Designing a minibinder against a polymer-forming cytoskeletal protein

The target is a polymer-forming cytoskeletal protein from Comamonas thiooxydans, possibly just one domain of it. A 71-residue minibinder is modelled against its C-terminal strands and N-terminal tail.

Target sequence: MSLKLISRDLLTRPSTKLGRETEFQGEYKTTKKDAGIAVAGKVGANFILGEGSVFYLEASGEAQKCRVEAEIVVIAGHFAGHIVCRTLEILPSAKVEGEITYAEVCVQLGAKVEASHRMIG

Starting binder: GEYLRIKFKEPPGYRIKVEGDDIKMLIVYDNKPIHLIFDRKKYEKAALKAIKLIEKGELKVDKKDAIIIIQ

Predicted complex (target, then binder):
């Protein structure tokens, strides 16, 4: 009876990292397979990733007015906007607002989720 | 496919998975796992009703096999 959905090893896979001092606005789009991005800074952007992709918002990360399209999304920080993915995990430190679309989600105890849920699949 | 707002008075840990015509939900409430299966076509109303019953302590769960179908 485990609520854990995503292996923690997967969270180290992203090769693109936006560190704590980074502020990013705009759009990040790629069709590259298995692309990954980890965000520890402040972003207000659309992230459009391809097959096998991972988007990870770290505990220090703040994503406001963002849209994220990725295969796997993991949220440990504060996210406001739209998430579209197959697999979503929301960690205990997270706050998620807006709309979340998924085929499978795990919301850990402690997370604050004030979002509309849409299911696909 | 409307967006559904899920609200708990005391938010638990939970999982939701779409499996064909079913939506499967695991809720860990008061240290007890509650397994729910919804018909995907009726999910939005059924899930909200199930959550309210769980919070009131009125949803009965078979200890051995906690799979409940709510219409």
């Amino acid at each position: 009876m485990s609520l854990k959905l995503i292996s923690r090893d997967l969270l180290t896979r992203p090769s693109t990292k936006l560190g704590r001092e980074t502020e990013f606005q705009g759009e990040y789009k790629t069709t590259k397979k298995d692309a990954g991005i980890a965000v520890a800074g402040k972003v207000g952007a659309n992230f459009i990733l391809g097959e096998g992709s991972v988007f990870y918002l770290e505990a220090s990360g703040e994503a406001q007015k963002c849209r994220v399209e990725a295969e796997i999304v993991v949220i440990a920080g504060h996210f406001a906007g739209h998430i579209v993915c197959r697999t979503l995990e929301i960690l205990p430190s997270a706050k998620v607002e807006g709309e979340i679309t998924y085929a499978e989600v795990c919301v850990q105890l402690g997370a604050k989720v004030e979002a509309s849920h849409r299911m696909i699949g | 496919g409307e967006y559904l707002r899920i609200k708990f008075k005391e938010p638990p840990g939970y999982r939701i998975k779409v499996e064909g015509d079913d939506i499967k939900m695991l809720i860990v409430y008061d240290n007890k796992p509650i397994h729910l299966i919804f018909d995907r076509k009726k999910y939005e109303k059924a899930a909200l009703k199930a959550i309210k019953l769980i919070e009131k302590g009125e949803l009965k769960v078979d200890k051995k096999d906690a799979i409940i179908i709510i219409q």

All structures and binding outcomes here are computed, not measured. Each candidate changes the running best, initially the starting binder. Changed residues always belong to the binder, and the partners they touch belong to the target.

Problem: Y14N replaces Tyr14, which pairs backbones with target Val107 and rests against Val107 and His117. Where does this candidate land relative to the running best?

Solution: Far below it, with no reliable predicted pose. Asparagine can make the same backbone bond, so losing the ring's packing is the likely cause.

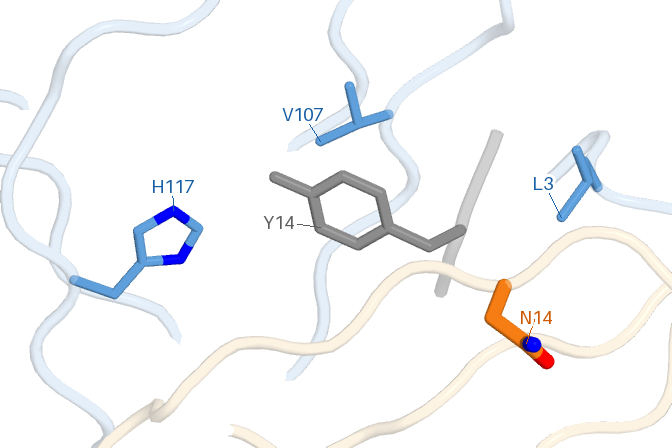
Y14N near target Leu3, Val107 and His117, with the old side chain gray, the new one orange and target residues blue. Each close-up shows one of several predicted models, with close polar atoms joined by dashes; some don't hold up in repeat predictions, and the text doesn't count them.

Problem: Lys17, on the binder's second strand, lies against target Glu104. With K17Y, does the binder become less sticky?

Solution: No, it is predicted to be about equally sticky. Tyrosine also touches Glu104, suggesting that a positive charge is optional here.

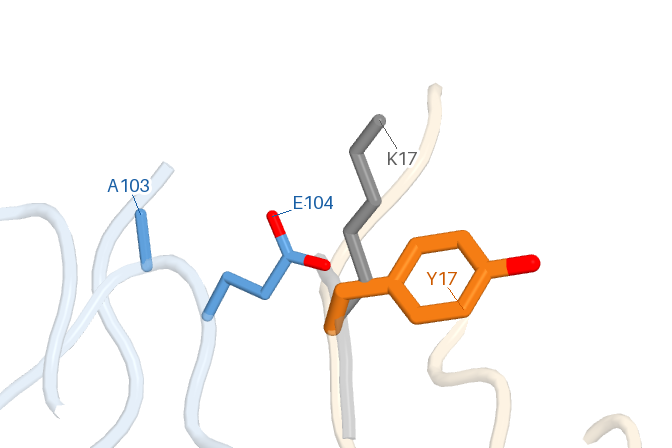
K17Y beside target Ala103 and Glu104.

Problem: V18P replaces Val18, which shares a backbone hydrogen bond with target Ala103 and touches Ala103, Met119 and Gly121. Would this candidate bind less well?

Solution: No, it is expected to bind about as well. Proline, lacking an amide hydrogen, loses the bond and touches only Ala103. This end of the strand pairing seems forgiving.

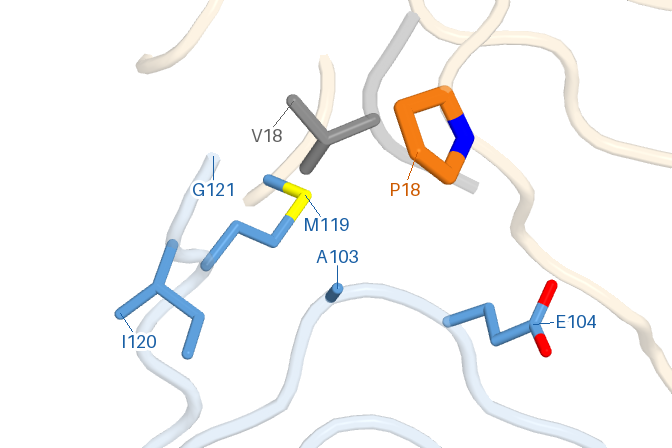
V18P near target Ala103, Met119 and Gly121.

Problem: R15H/R40M/Y43L alters three contacts. Arg15 forms a salt bridge with target Glu104, bonds to Ser2's backbone and touches Cys106. Arg40 bonds to Gly121's backbone, and Tyr43 leans on Met119. Does the candidate gain or lose affinity?

Solution: It loses much of its predicted affinity, and its placement is uncertain. Removing several polar links together may be responsible, but no single change can be blamed.

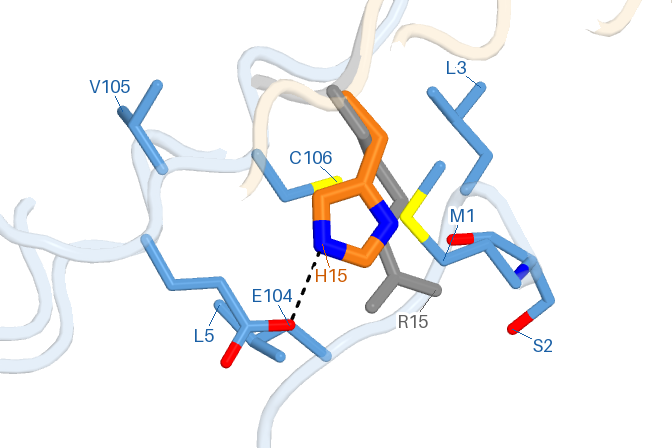
R15H near target Ser2, Glu104 and Cys106.

Problem: Glu2 grazes target His117 and Arg118, Arg5 touches Ser116, and Ile16 pairs backbones with Val105 while contacting Tyr102, Val105 and Met119. Is binding worse or better with E2D/R5Q/I16F?

Solution: Neither; predicted binding is essentially unchanged. Asp2 and Gln5 make no lasting contact, while Phe16 keeps isoleucine's partners. This hydrophobic patch apparently has room for a ring.

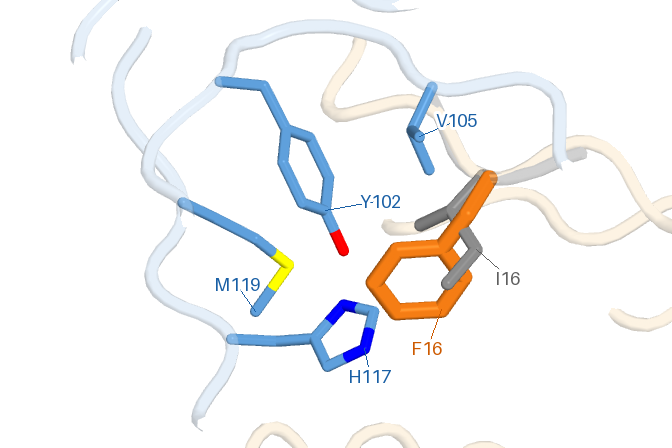
I16F among target Tyr102, Val105, His117 and Met119.

Problem: G1I/I6H/Y43I changes Gly1, which brushes target Arg118, Ile6, which sits against His117, and Tyr43, which meets Met119. What is the effect on affinity?

Solution: Predicted affinity decreases, and no dependable pose emerges. Poorer packing around His117 or Met119 is plausible, though the changes cannot be separated.

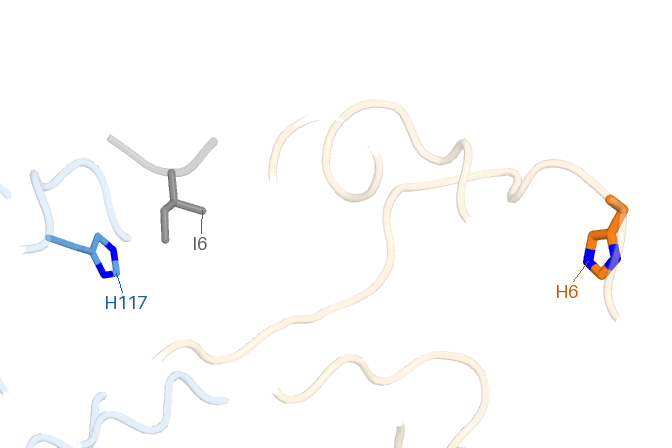
I6H beside target His117.

Problem: I23K replaces Ile23, a third-strand residue resting on target Met119. Where does this candidate land against the running best?

Solution: Far below it, without a convincing modelled complex. Lysine probably brings a charge into a greasy contact, where shedding water is costly.

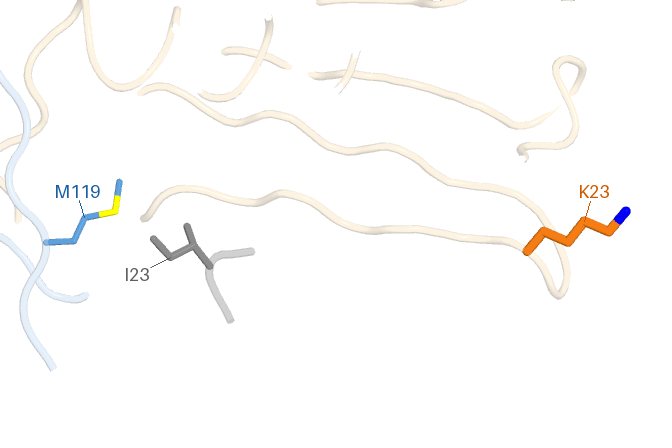
I23K beside target Met119.

Problem: I16T/L26F/R40M changes Ile16 at target Tyr102, Val105 and Met119, Leu26 at Met1 and Leu3, and Arg40 at Gly121's backbone. Does the binder become less sticky?

Solution: Yes, it is predicted to be much less sticky, with no settled pose. Polar threonine may suit the hydrophobic patch poorly, but the bulkier Phe26 or the lost arginine bond could also matter.

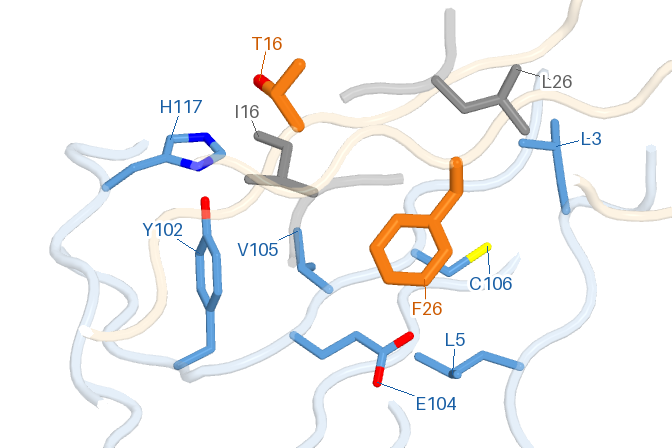
I16T/L26F near target Leu3, Leu5, Tyr102 and Val105.

Problem: I23Q puts glutamine where Ile23 meets target Met119. Would this candidate bind less well?

Solution: Yes, far less well in the prediction, which cannot place it reliably. Both lysine and neutral glutamine fare badly, so the position probably needs a nonpolar side chain.

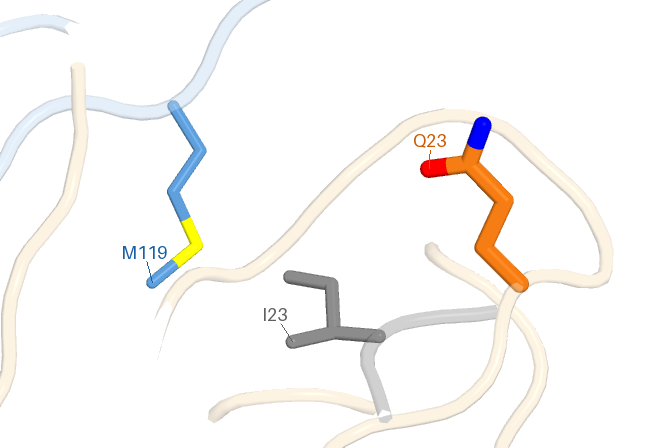
I23Q beside target Met119.

Problem: Y14K/R15H/K17R rewrites the second strand, where Tyr14 contacts target Val107 and His117, Arg15 reaches Ser2, Glu104 and Cys106, and Lys17 touches Glu104. Is affinity gained or lost?

Solution: Predicted affinity falls steeply, leaving no trustworthy pose. Given Y14N, losing the tyrosine ring could suffice, although the other changes may contribute.

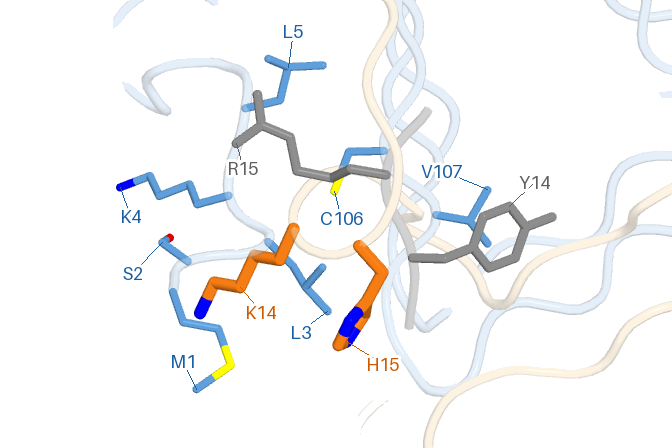
Y14K/R15H near target Ser2, Leu3, Cys106 and Val107.

Problem: Gly1 skims target Arg118, Gly13 lightly touches Leu3 and Val107 through Leu109, and Tyr14 lies on Val107 and His117. Is binding worse or better with G1S/G13D/Y14M?

Solution: Predicted binding is far worse, and the arrangement is unresolved. Methionine may be a poor substitute for a flat ring, or the binder's loop may need glycine's flexibility.

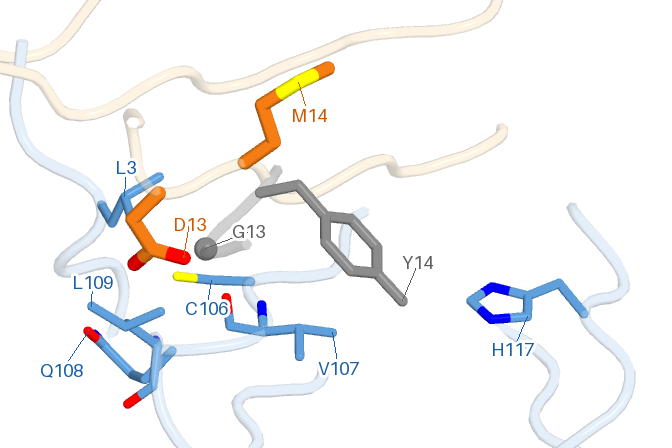
G13D/Y14M near target Val107, Gln108, Leu109 and His117.

Problem: E55Q changes Glu55, a residue on the binder's first helix with no persistent target contact. How does affinity respond?

Solution: Predicted affinity increases greatly, and this becomes the running best. Gln55 nestles against target Val113 and hydrogen-bonds to His117 and the backbone of Ala115. Its amide can donate hydrogen bonds and is easier to bury than a charged carboxylate, which likely explains the gain.

Binder Leu48 and Ile51 now meet target His117, binder Glu10 reaches target Leu109, and binder Tyr3 leaves target Glu99 and Ser116. Those shifts also accompany K17Y without benefit, which points to glutamine's own contacts.

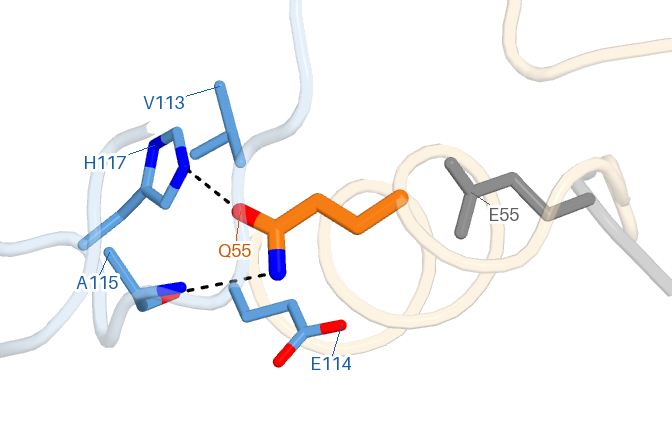
E55Q near target Val113, Ala115 and His117.

Problem: I51H replaces Ile51, which touches target His117 one helical turn from binder Gln55. Where does this candidate land relative to the new running best?

Solution: Far below it in predicted binding. His51 makes no stable contact, and binder Leu48 also loses His117. New contacts, including a salt bridge from binder Lys63 to target Glu114, do not compensate. Nonpolar packing probably seats the helix.

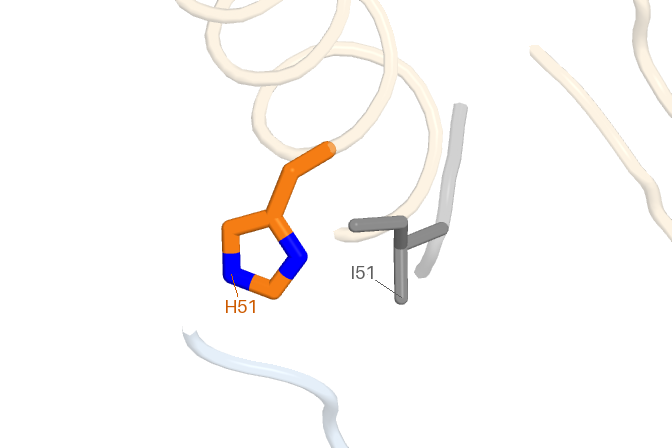
I51H, with no target residue close enough to be drawn.

Problem: Lys17 touches target Glu104, Glu44 grazes Met119, and Leu48 rests on His117. With K17R/E44D/L48I, does the binder become less sticky?

Solution: Yes, it is predicted to be less sticky. Arg17 keeps Glu104, Asp44 has no lasting partner, and Ile48 touches His117 and Met119. These contacts do not explain the decline.

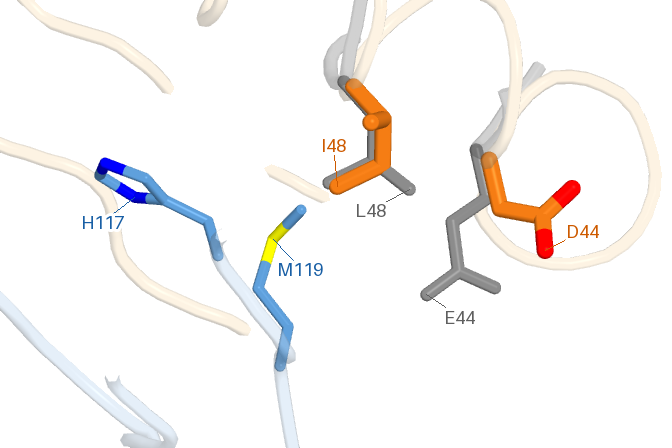
E44D/L48I near target His117 and Met119.

Problem: I34L/E44Q/I67T changes Glu44, which only brushes target Met119, and two isoleucines without regular target contact. Would this candidate bind less well?

Solution: No, it is expected to bind about as well. None of the new residues engages the target steadily, which may be why they are tolerated.

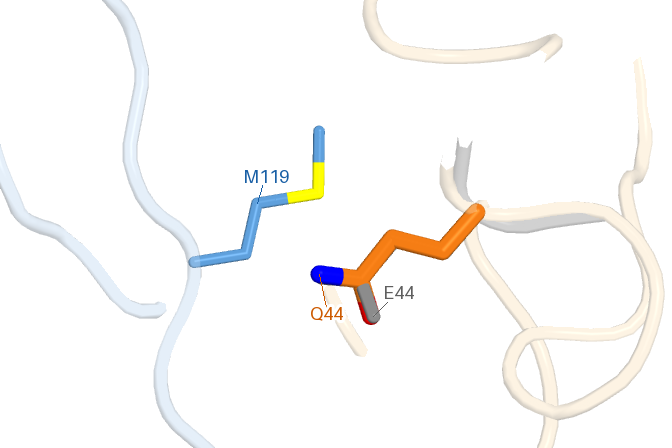
E44Q near target Met119.

Problem: I16V/H35D/I70Q changes Ile16, now touching target Tyr102 and Val105, His35, which skims Met1, and Ile70, which has no consistent partner. Does the candidate gain or lose affinity?

Solution: It gains predicted affinity and becomes the running best. Val16 keeps both partners and the backbone bond to Val105, Asp35 and Gln70 make no sustained contact, and binder Arg15 loses target Leu3. The contacts offer no clear explanation, and no single change earns the credit.

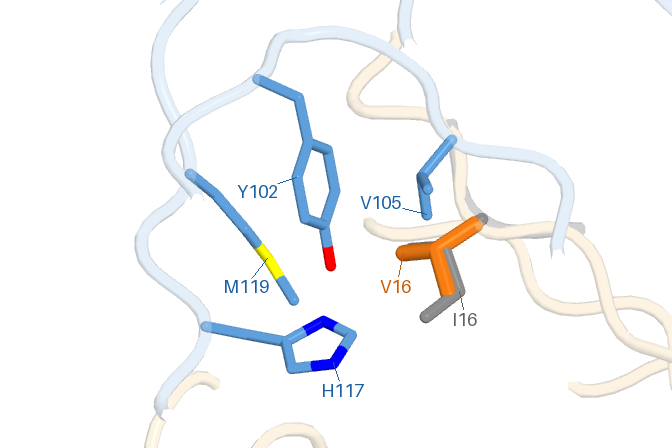
I16V among target Tyr102, Val105, His117 and Met119.

Problem: Arg15 forms a salt bridge with target Glu104, bonds to Ser2's backbone and touches Met1 and Cys106. Is binding worse or better with R15Q?

Solution: Neither; predicted binding is about the same, so arginine stays. Gln15 lies against target Leu3 and Cys106, while binder Val28 and Pro33 pick up Met1. The salt bridge seems dispensable, perhaps because this packing offsets its loss.

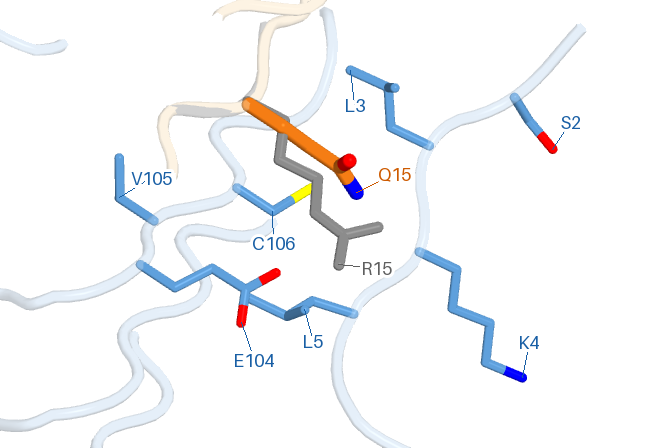
R15Q near target Ser2, Leu3, Glu104 and Cys106.

The overall best carries I16V/H35D/E55Q/I70Q. It is predicted to bind far better than the start, with a confidently modelled interface.

Final binder: GEYLRIKFKEPPGYRVKVEGDDIKMLIVYDNKPIDLIFDRKKYEKAALKAIKLIQKGELKVDKKDAIIIQQ

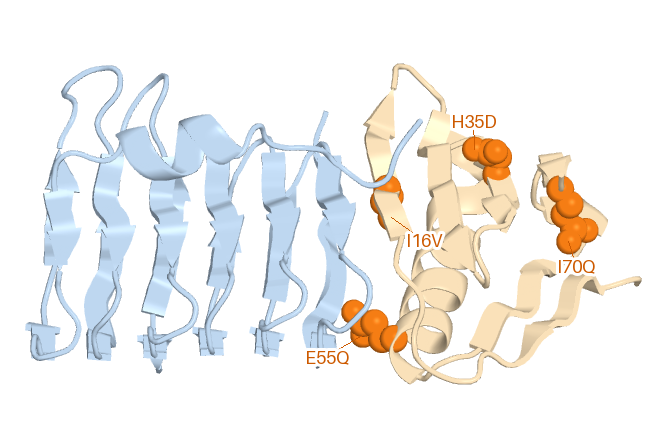
The final complex, with the target pale blue, the binder pale orange and side chains that differ from the start as orange spheres.

The predictions favor a binder whose second strand pairs backbones with target Ala103, Val105 and Val107. Along it, they favor tyrosine at position 14, covering target Val107 and His117, and a hydrophobic residue at 16, where valine, isoleucine and phenylalanine all appear to fit. Position 23 should stay nonpolar against target Met119.

On the helix, they favor Leu48 and Ile51 against target His117, with glutamine at 55 bonding to His117 and the Ala115 backbone. Binder Arg40 bonds to the target's C-terminal backbone, though its contribution is never isolated. Positions 15, 17 and 18 allow some freedom, accepting glutamine, tyrosine and proline respectively. The changes the predictions most clearly disfavor are removing the ring at 14, putting polar side chains at 23 or 51, and leaving a negative charge at 55.